Design review of a minibinder against a Halopseudomonas peptidase

The target is a peptidase from Halopseudomonas xinjiangensis, possibly just one domain of it.

Target sequence: MRCALLGALFCWPAFTYAGRDIGQDEALRLVEQGTIESLNVLIADALERFPGRFLQAELELDDGRYIYEIEIVTQERRVMELEYDAATRELLDVDEDD

The 76-residue binder starts as: SERREKLIKFLLLEFAALAKRAKNPEEVKEAYNEVSALLRKIFGDDDDDVDEAIKEMKKIRKKKIKKIEEEAAEAQ

A model of the two together, with the target as the first chain:
Amino acid sequence: MRCALLGALFCWPAFTYAGRDIGQDEALRLVEQGTIESLNVLIADALERFPGRFLQAELELDDGRYIYEIEIVTQERRVMELEYDAATRELLDVDEDD
Amino acid sequence: SERREKLIKFLLLEFAALAKRAKNPEEVKEAYNEVSALLRKIFGDDDDDVDEAIKEMKKIRKKKIKKIEEEAAEAQ
């Protein structure tokens, strides 16, 4: 059975990569402190670049740097993954998922 | 669904965090405009959960602006 059940899950993954997972409560504290930009700002920027539907976001701490990873499905049905520096709003990478 | 409601709630809480750190009424208003616009962009204009979230955001905005203005008046 292929991944037919994945569509029923909202992927709010445990924010886990090679380094450190940042949960929702910690992310909100970091935004309140001004340490990172709010996720809504980055989602809005991502959707301006690639009009479509927001799929998911992750926040990670990698080598002392906070990274937002945002996935969007475009109007052309392409899945795009954007990486942002969460502190500066700099777009670091754009990749198309298969 | 539960996951849609969680995202709406998270964005509401993000607005609350932005409002808490805001130093002046303009920052509160900007945060409100940005978050409410995103909620409408993602979920549309006729979503009851979004409407309720925006109603709560209006209450937070009103309270915070009032608090900022009262603090500014006391410092004068």

The target's site includes helical residues Q24, L28, V31, E32, L39, N40, I43 and L47, loop residue S38 and strand residue F54. All structures and outcomes here are computed predictions, plausible but unconfirmed by experiment. Each step modifies the reference, the best design so far, and is compared with it.

The first step is R21G in binder helix 1. The starting design has no reliable placement on the target, so R21 has no known partners. Computed binding goes down. The variant is also unplaced, leaving no contacts to explain the loss.

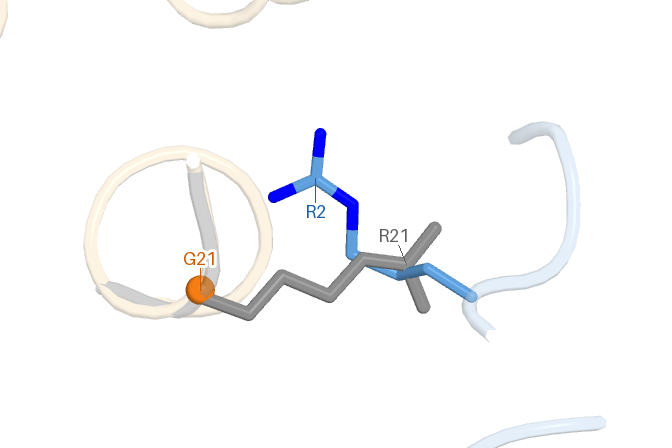
R21G near target R2, with the old binder overlaid on the new pose, the old side chain gray, the new one orange and target residues blue. These views use one predicted model apiece and draw its polar contacts as dashes; the text goes by what most predictions agree on, which may be fewer bonds.

Next, E14K and K20L alter two helix 1 residues, again without assignable contacts. The pair is inferior by the score. The binding mode stays uncertain, and neither replacement can be blamed individually.

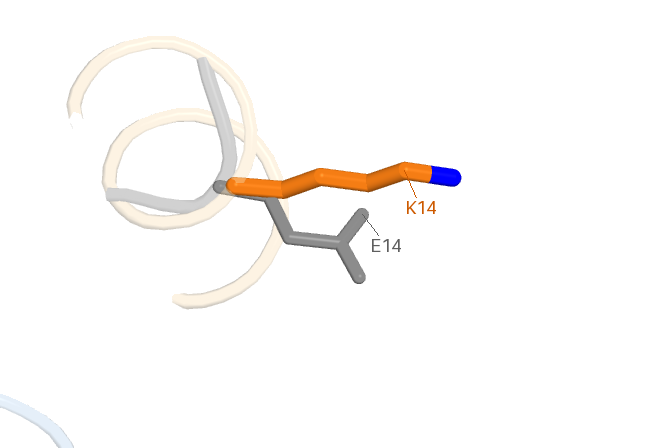
E14K, with the old binder overlaid on the new pose and no target residue close enough to draw.

L18M makes a helix 1 side chain, its partners still unknown, more flexible. The variant is expected to be a weaker binder. No dependable pose emerges to show why.

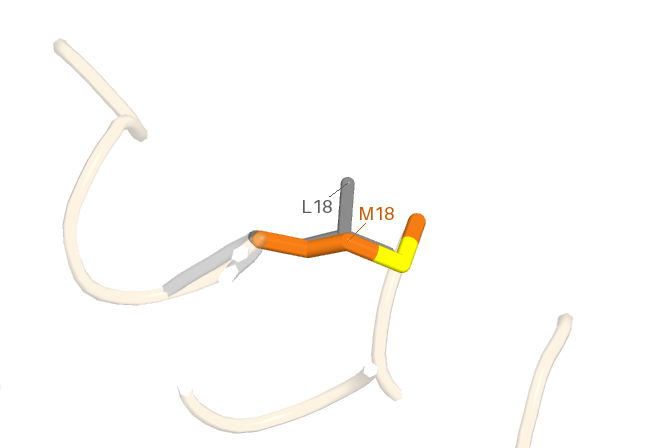
L18M, with the old binder superposed on the new pose and no target residue in range.

D51Q removes a negative charge from helix 3, where the aspartate has no defined contacts. It is predicted to stabilize the complex and becomes the reference. The binder now has a credible pose, although Q51 makes no consistent contact with the target. The effect may be indirect, perhaps through less repulsion from the binder's nearby run of aspartates.

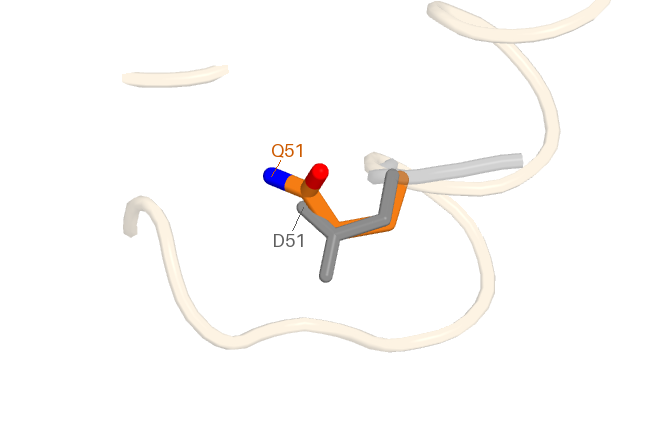
D51Q, with no target residue near enough to appear.

F43Y adds a hydroxyl to a helix 2 ring that has no lasting contact with the target. Computed binding goes up, and the replacement is kept. Y43 does not engage the target either, so contacts do not account for the gain.

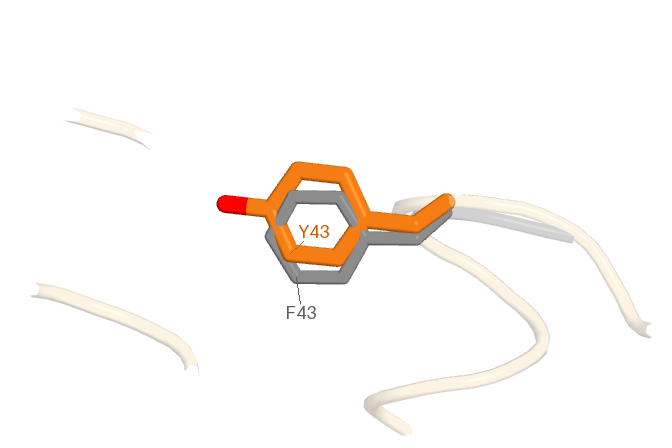
F43Y, with no target residue within drawing distance.

F10G removes the helix 1 ring that rests against target Q24, A27, L28 and L39. This is predicted to be severely damaging, and the reference stands. The binder loses its defined pose, probably because glycine leaves a largely hydrophobic patch uncovered and also loosens the helix.

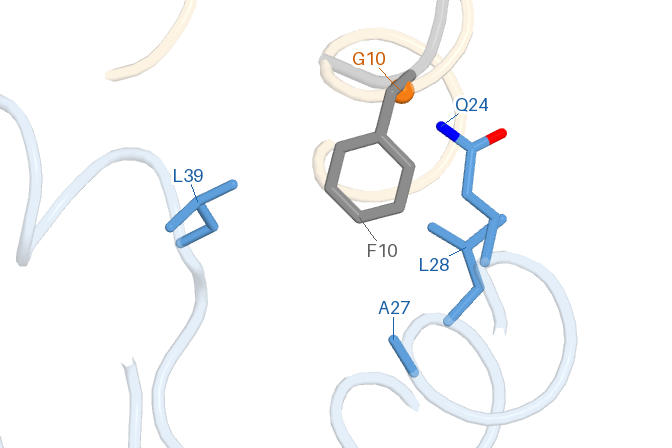
F10G overlaid on the earlier pose, with target Q24, A27, L28 and L39.

L18K puts a charge in place of the leucine lying against target V31 and S38. Computed binding goes down sharply, and the placement becomes uncertain. Burying a charged amine beside valine is likely costly.

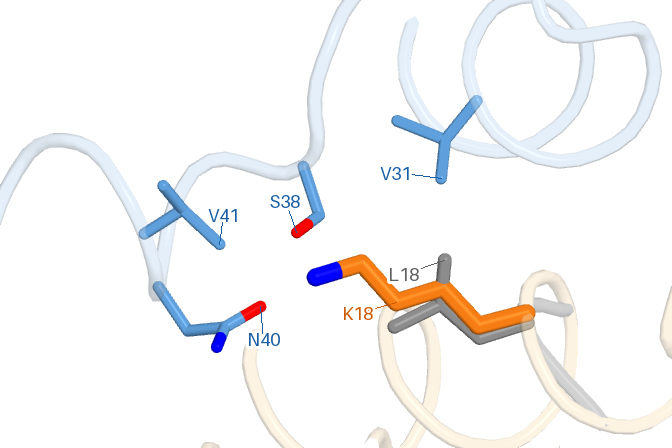
L18K overlaid on the earlier pose, with target V31, S38, N40 and V41.

E14M and L38M come together. Binder E14 contacts target S38 and L39 and hydrogen-bonds to the backbone of L39 and N40, while binder L38, in helix 2, sits against target N40, I43 and A44. The pair is far inferior by the score, with no reliable pose. Methionine cannot reproduce the glutamate's hydrogen bonds, but L38M may also contribute.

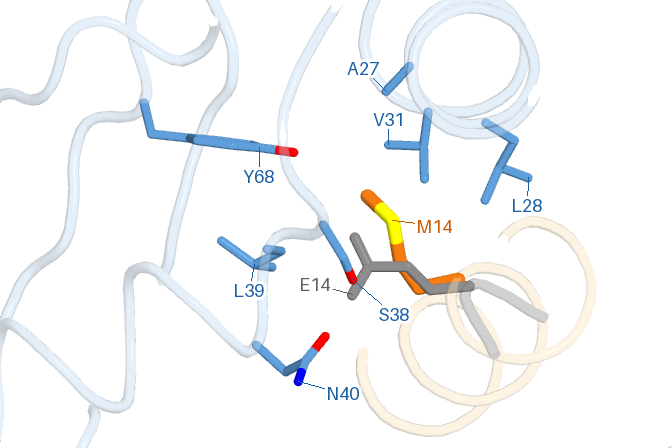
E14M among target A27, L28, V31, S38, L39, N40 and Y68.

E14K, now on its own, reverses the charge of that same backbone-bonding glutamate. It is predicted to destabilize the complex greatly, and the pose is lost. A carboxylate can accept hydrogen bonds from the exposed backbone NH groups at the start of a helix, which is probably its role at target L39 and N40. Lysine cannot.

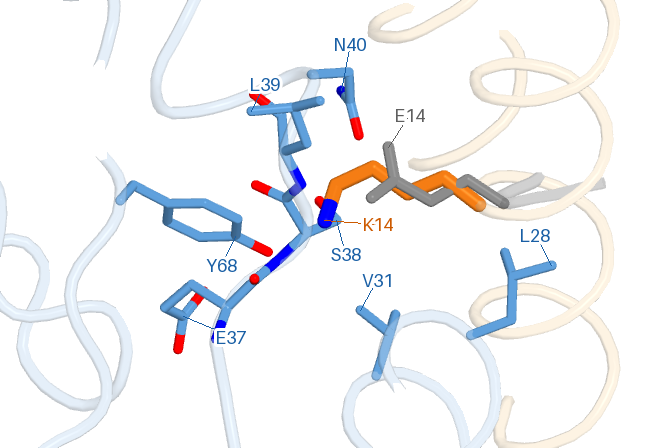
E14K overlaid on the earlier pose, with target residues including S38, L39 and N40.

E34Y places an aromatic ring in helix 2, where the glutamate only grazes target N40 and V41. The variant is expected to be a much weaker binder and has no settled placement. Such light contacts explain little, though the ring may crowd the edge of the interface.

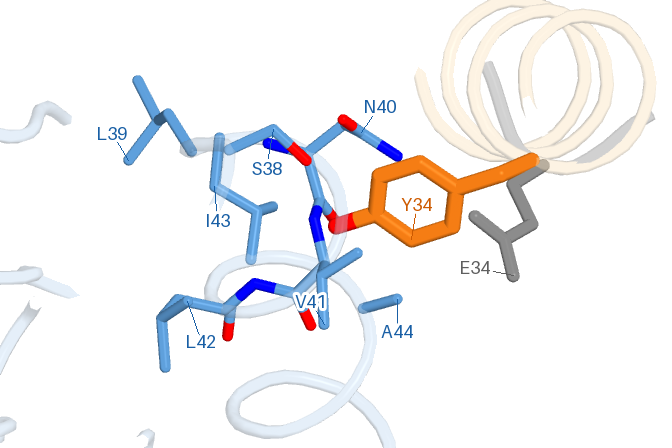
E34Y overlaid on the earlier pose, beside target S38 through A44.

V35A trims a helix 2 valine that leans on target N40. Computed binding goes down, so valine stays. Alanine hardly reaches N40, suggesting that the two lost methyl groups provide useful packing.

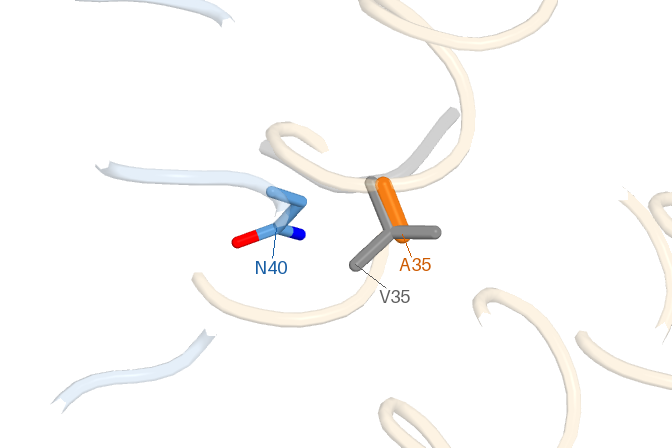
V35A beside target N40.

I42L shifts the branch point of a helix 2 side chain that lightly brushes target I43, L47 and F54. It is predicted to be strongly advantageous and joins the reference. Leucine brushes the same three residues, so the contacts do not explain a gain this large. Its shape or greater preference for helices may help.

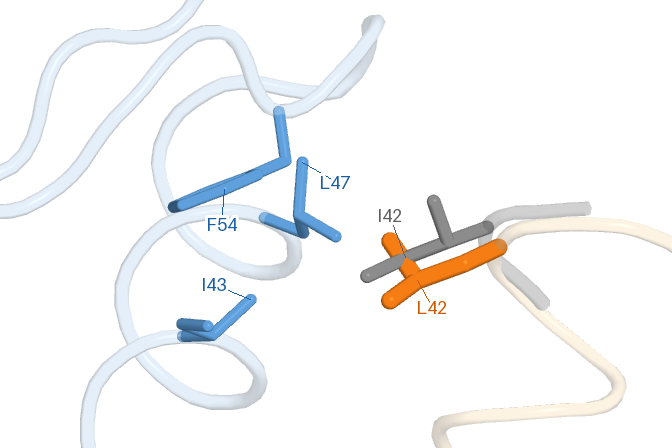
I42L with target I43, L47 and F54.

K41E reverses the charge of the helix 2 lysine lying along target L47. The result is inferior by the score and is dropped. Glutamate keeps only marginal contact with L47, plausibly because it offers less hydrocarbon chain than lysine.

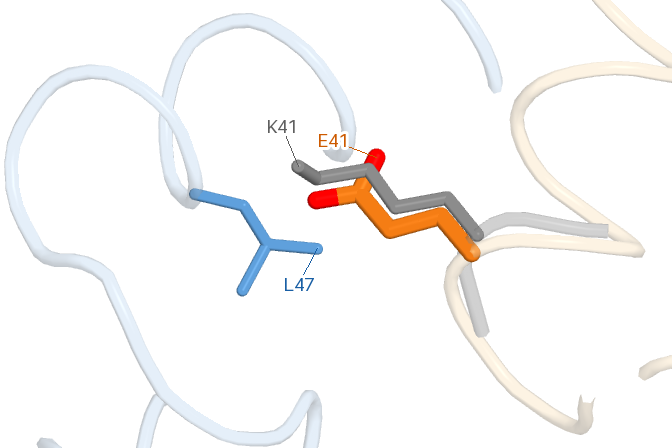
K41E beside target L47.

K6M and K20R both alter helix 1. Binder K6 has no regular partner on the target, while K20 packs against target E32 and forms a salt bridge with it. The pair is predicted to stabilize the complex, and both carry forward. M6 just reaches target Q24, and R20 retains the packing and salt bridge. Either the added touch or arginine's broader charged group could be responsible.

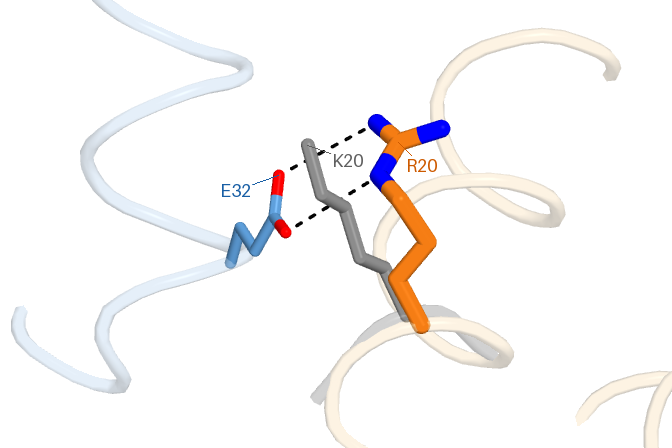
K20R beside target E32.

L7Y and A17H enlarge two helix 1 residues, the leucine against target F54 and the alanine against target E32. Computed binding goes down steeply, and the binder has no dependable pose. One or both rings may be too bulky, but this step cannot separate them.

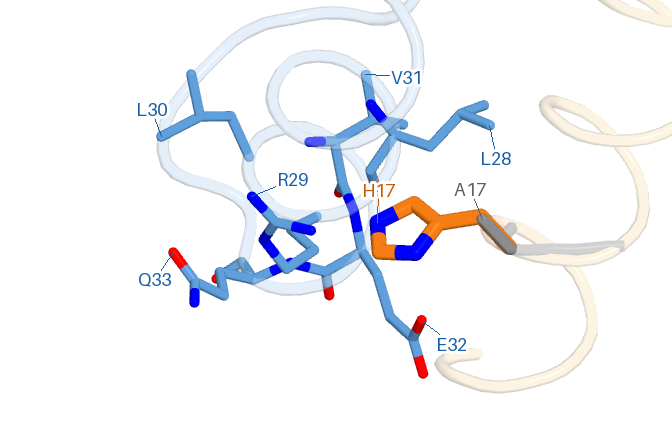
A17H overlaid on the earlier pose, beside target L28 through Q33.

E14P is paired with L38V. In this reference, binder E14 touches target L28, S38 and L39 and keeps its backbone hydrogen bonds, while binder L38 contacts target N40 and I43. The combination is predicted to be highly damaging, and the placement is lost. Proline, like methionine and lysine, lacks the carboxylate, and it may also kink helix 1. The shorter valine's share is unknown.

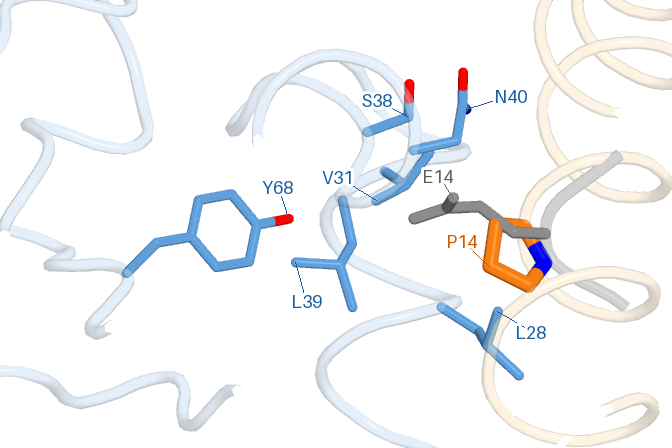
E14P overlaid on the earlier pose, with target L28, V31, S38, L39, N40 and Y68.

R21N shortens the arginine that hydrogen-bonds to the backbone of target V31 and lies against E32. The variant is expected to be a far weaker binder and is discarded. N21 bonds to the backbone of target E32 instead, while binder L18 loses its packing on V31 and binder R20 its packing on E32. Arginine's reach seems to hold this end of the helix in place.

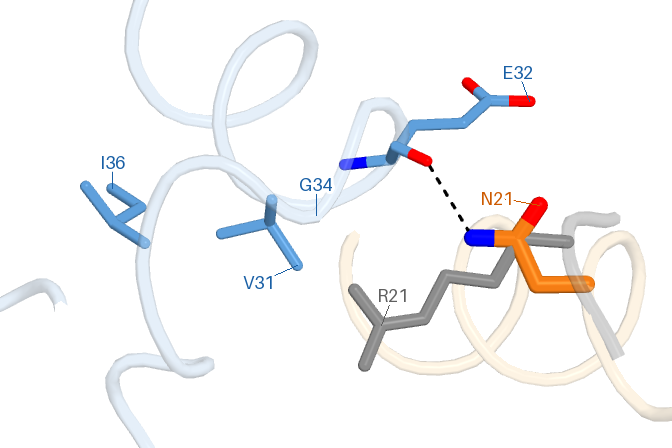
R21N with target V31, E32, G34 and I36.

The best design carries K6M, K20R, I42L, F43Y and D51Q. It is far superior to the start by the score, and its interface is predicted with confidence.

Final sequence: SERREMLIKFLLLEFAALARRAKNPEEVKEAYNEVSALLRKLYGDDDDDVQEAIKEMKKIRKKKIKKIEEEAAEAQ

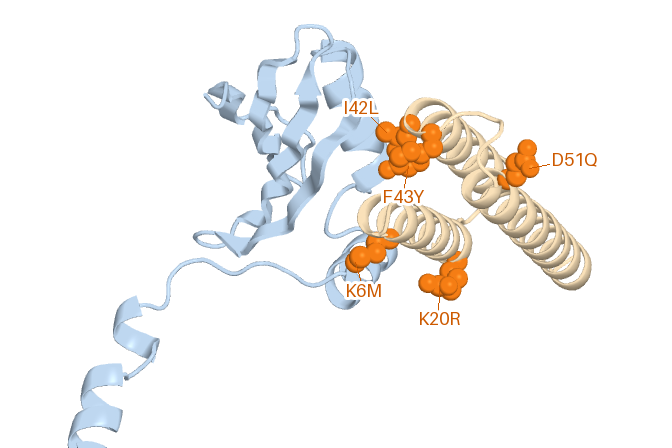
The whole final complex, with the target pale blue, the binder pale orange and side chains that differ from the start as orange spheres.

The predictions favor a binder that pairs hydrophobic packing with well-placed polar anchors. On helix 1, they favor an aromatic F10 over target Q24, L28 and L39, a leucine at 18 against target V31 and S38, and a glutamate at 14 bonding to the backbone of target L39 and N40. Long basic side chains suit the area around target E32, with R20 making the salt bridge and R21 reaching the V31 backbone. Binder L7, L11, L13 and A17 complete this face, though none is tested alone.

On helix 2, the predictions favor aliphatic surfaces: V35 against target N40, L38 against N40 and I43, the chain of K41 along L47, and leucine at 42, which rests on target F54 in the final model. Away from the contacts, they prefer Y43 and Q51. They disfavor losing the carboxylate at binder position 14, shrinking 10, 21 or 35, putting lysine at 18, glutamate at 41 or tyrosine at 34, and enlarging 7 and 17 together.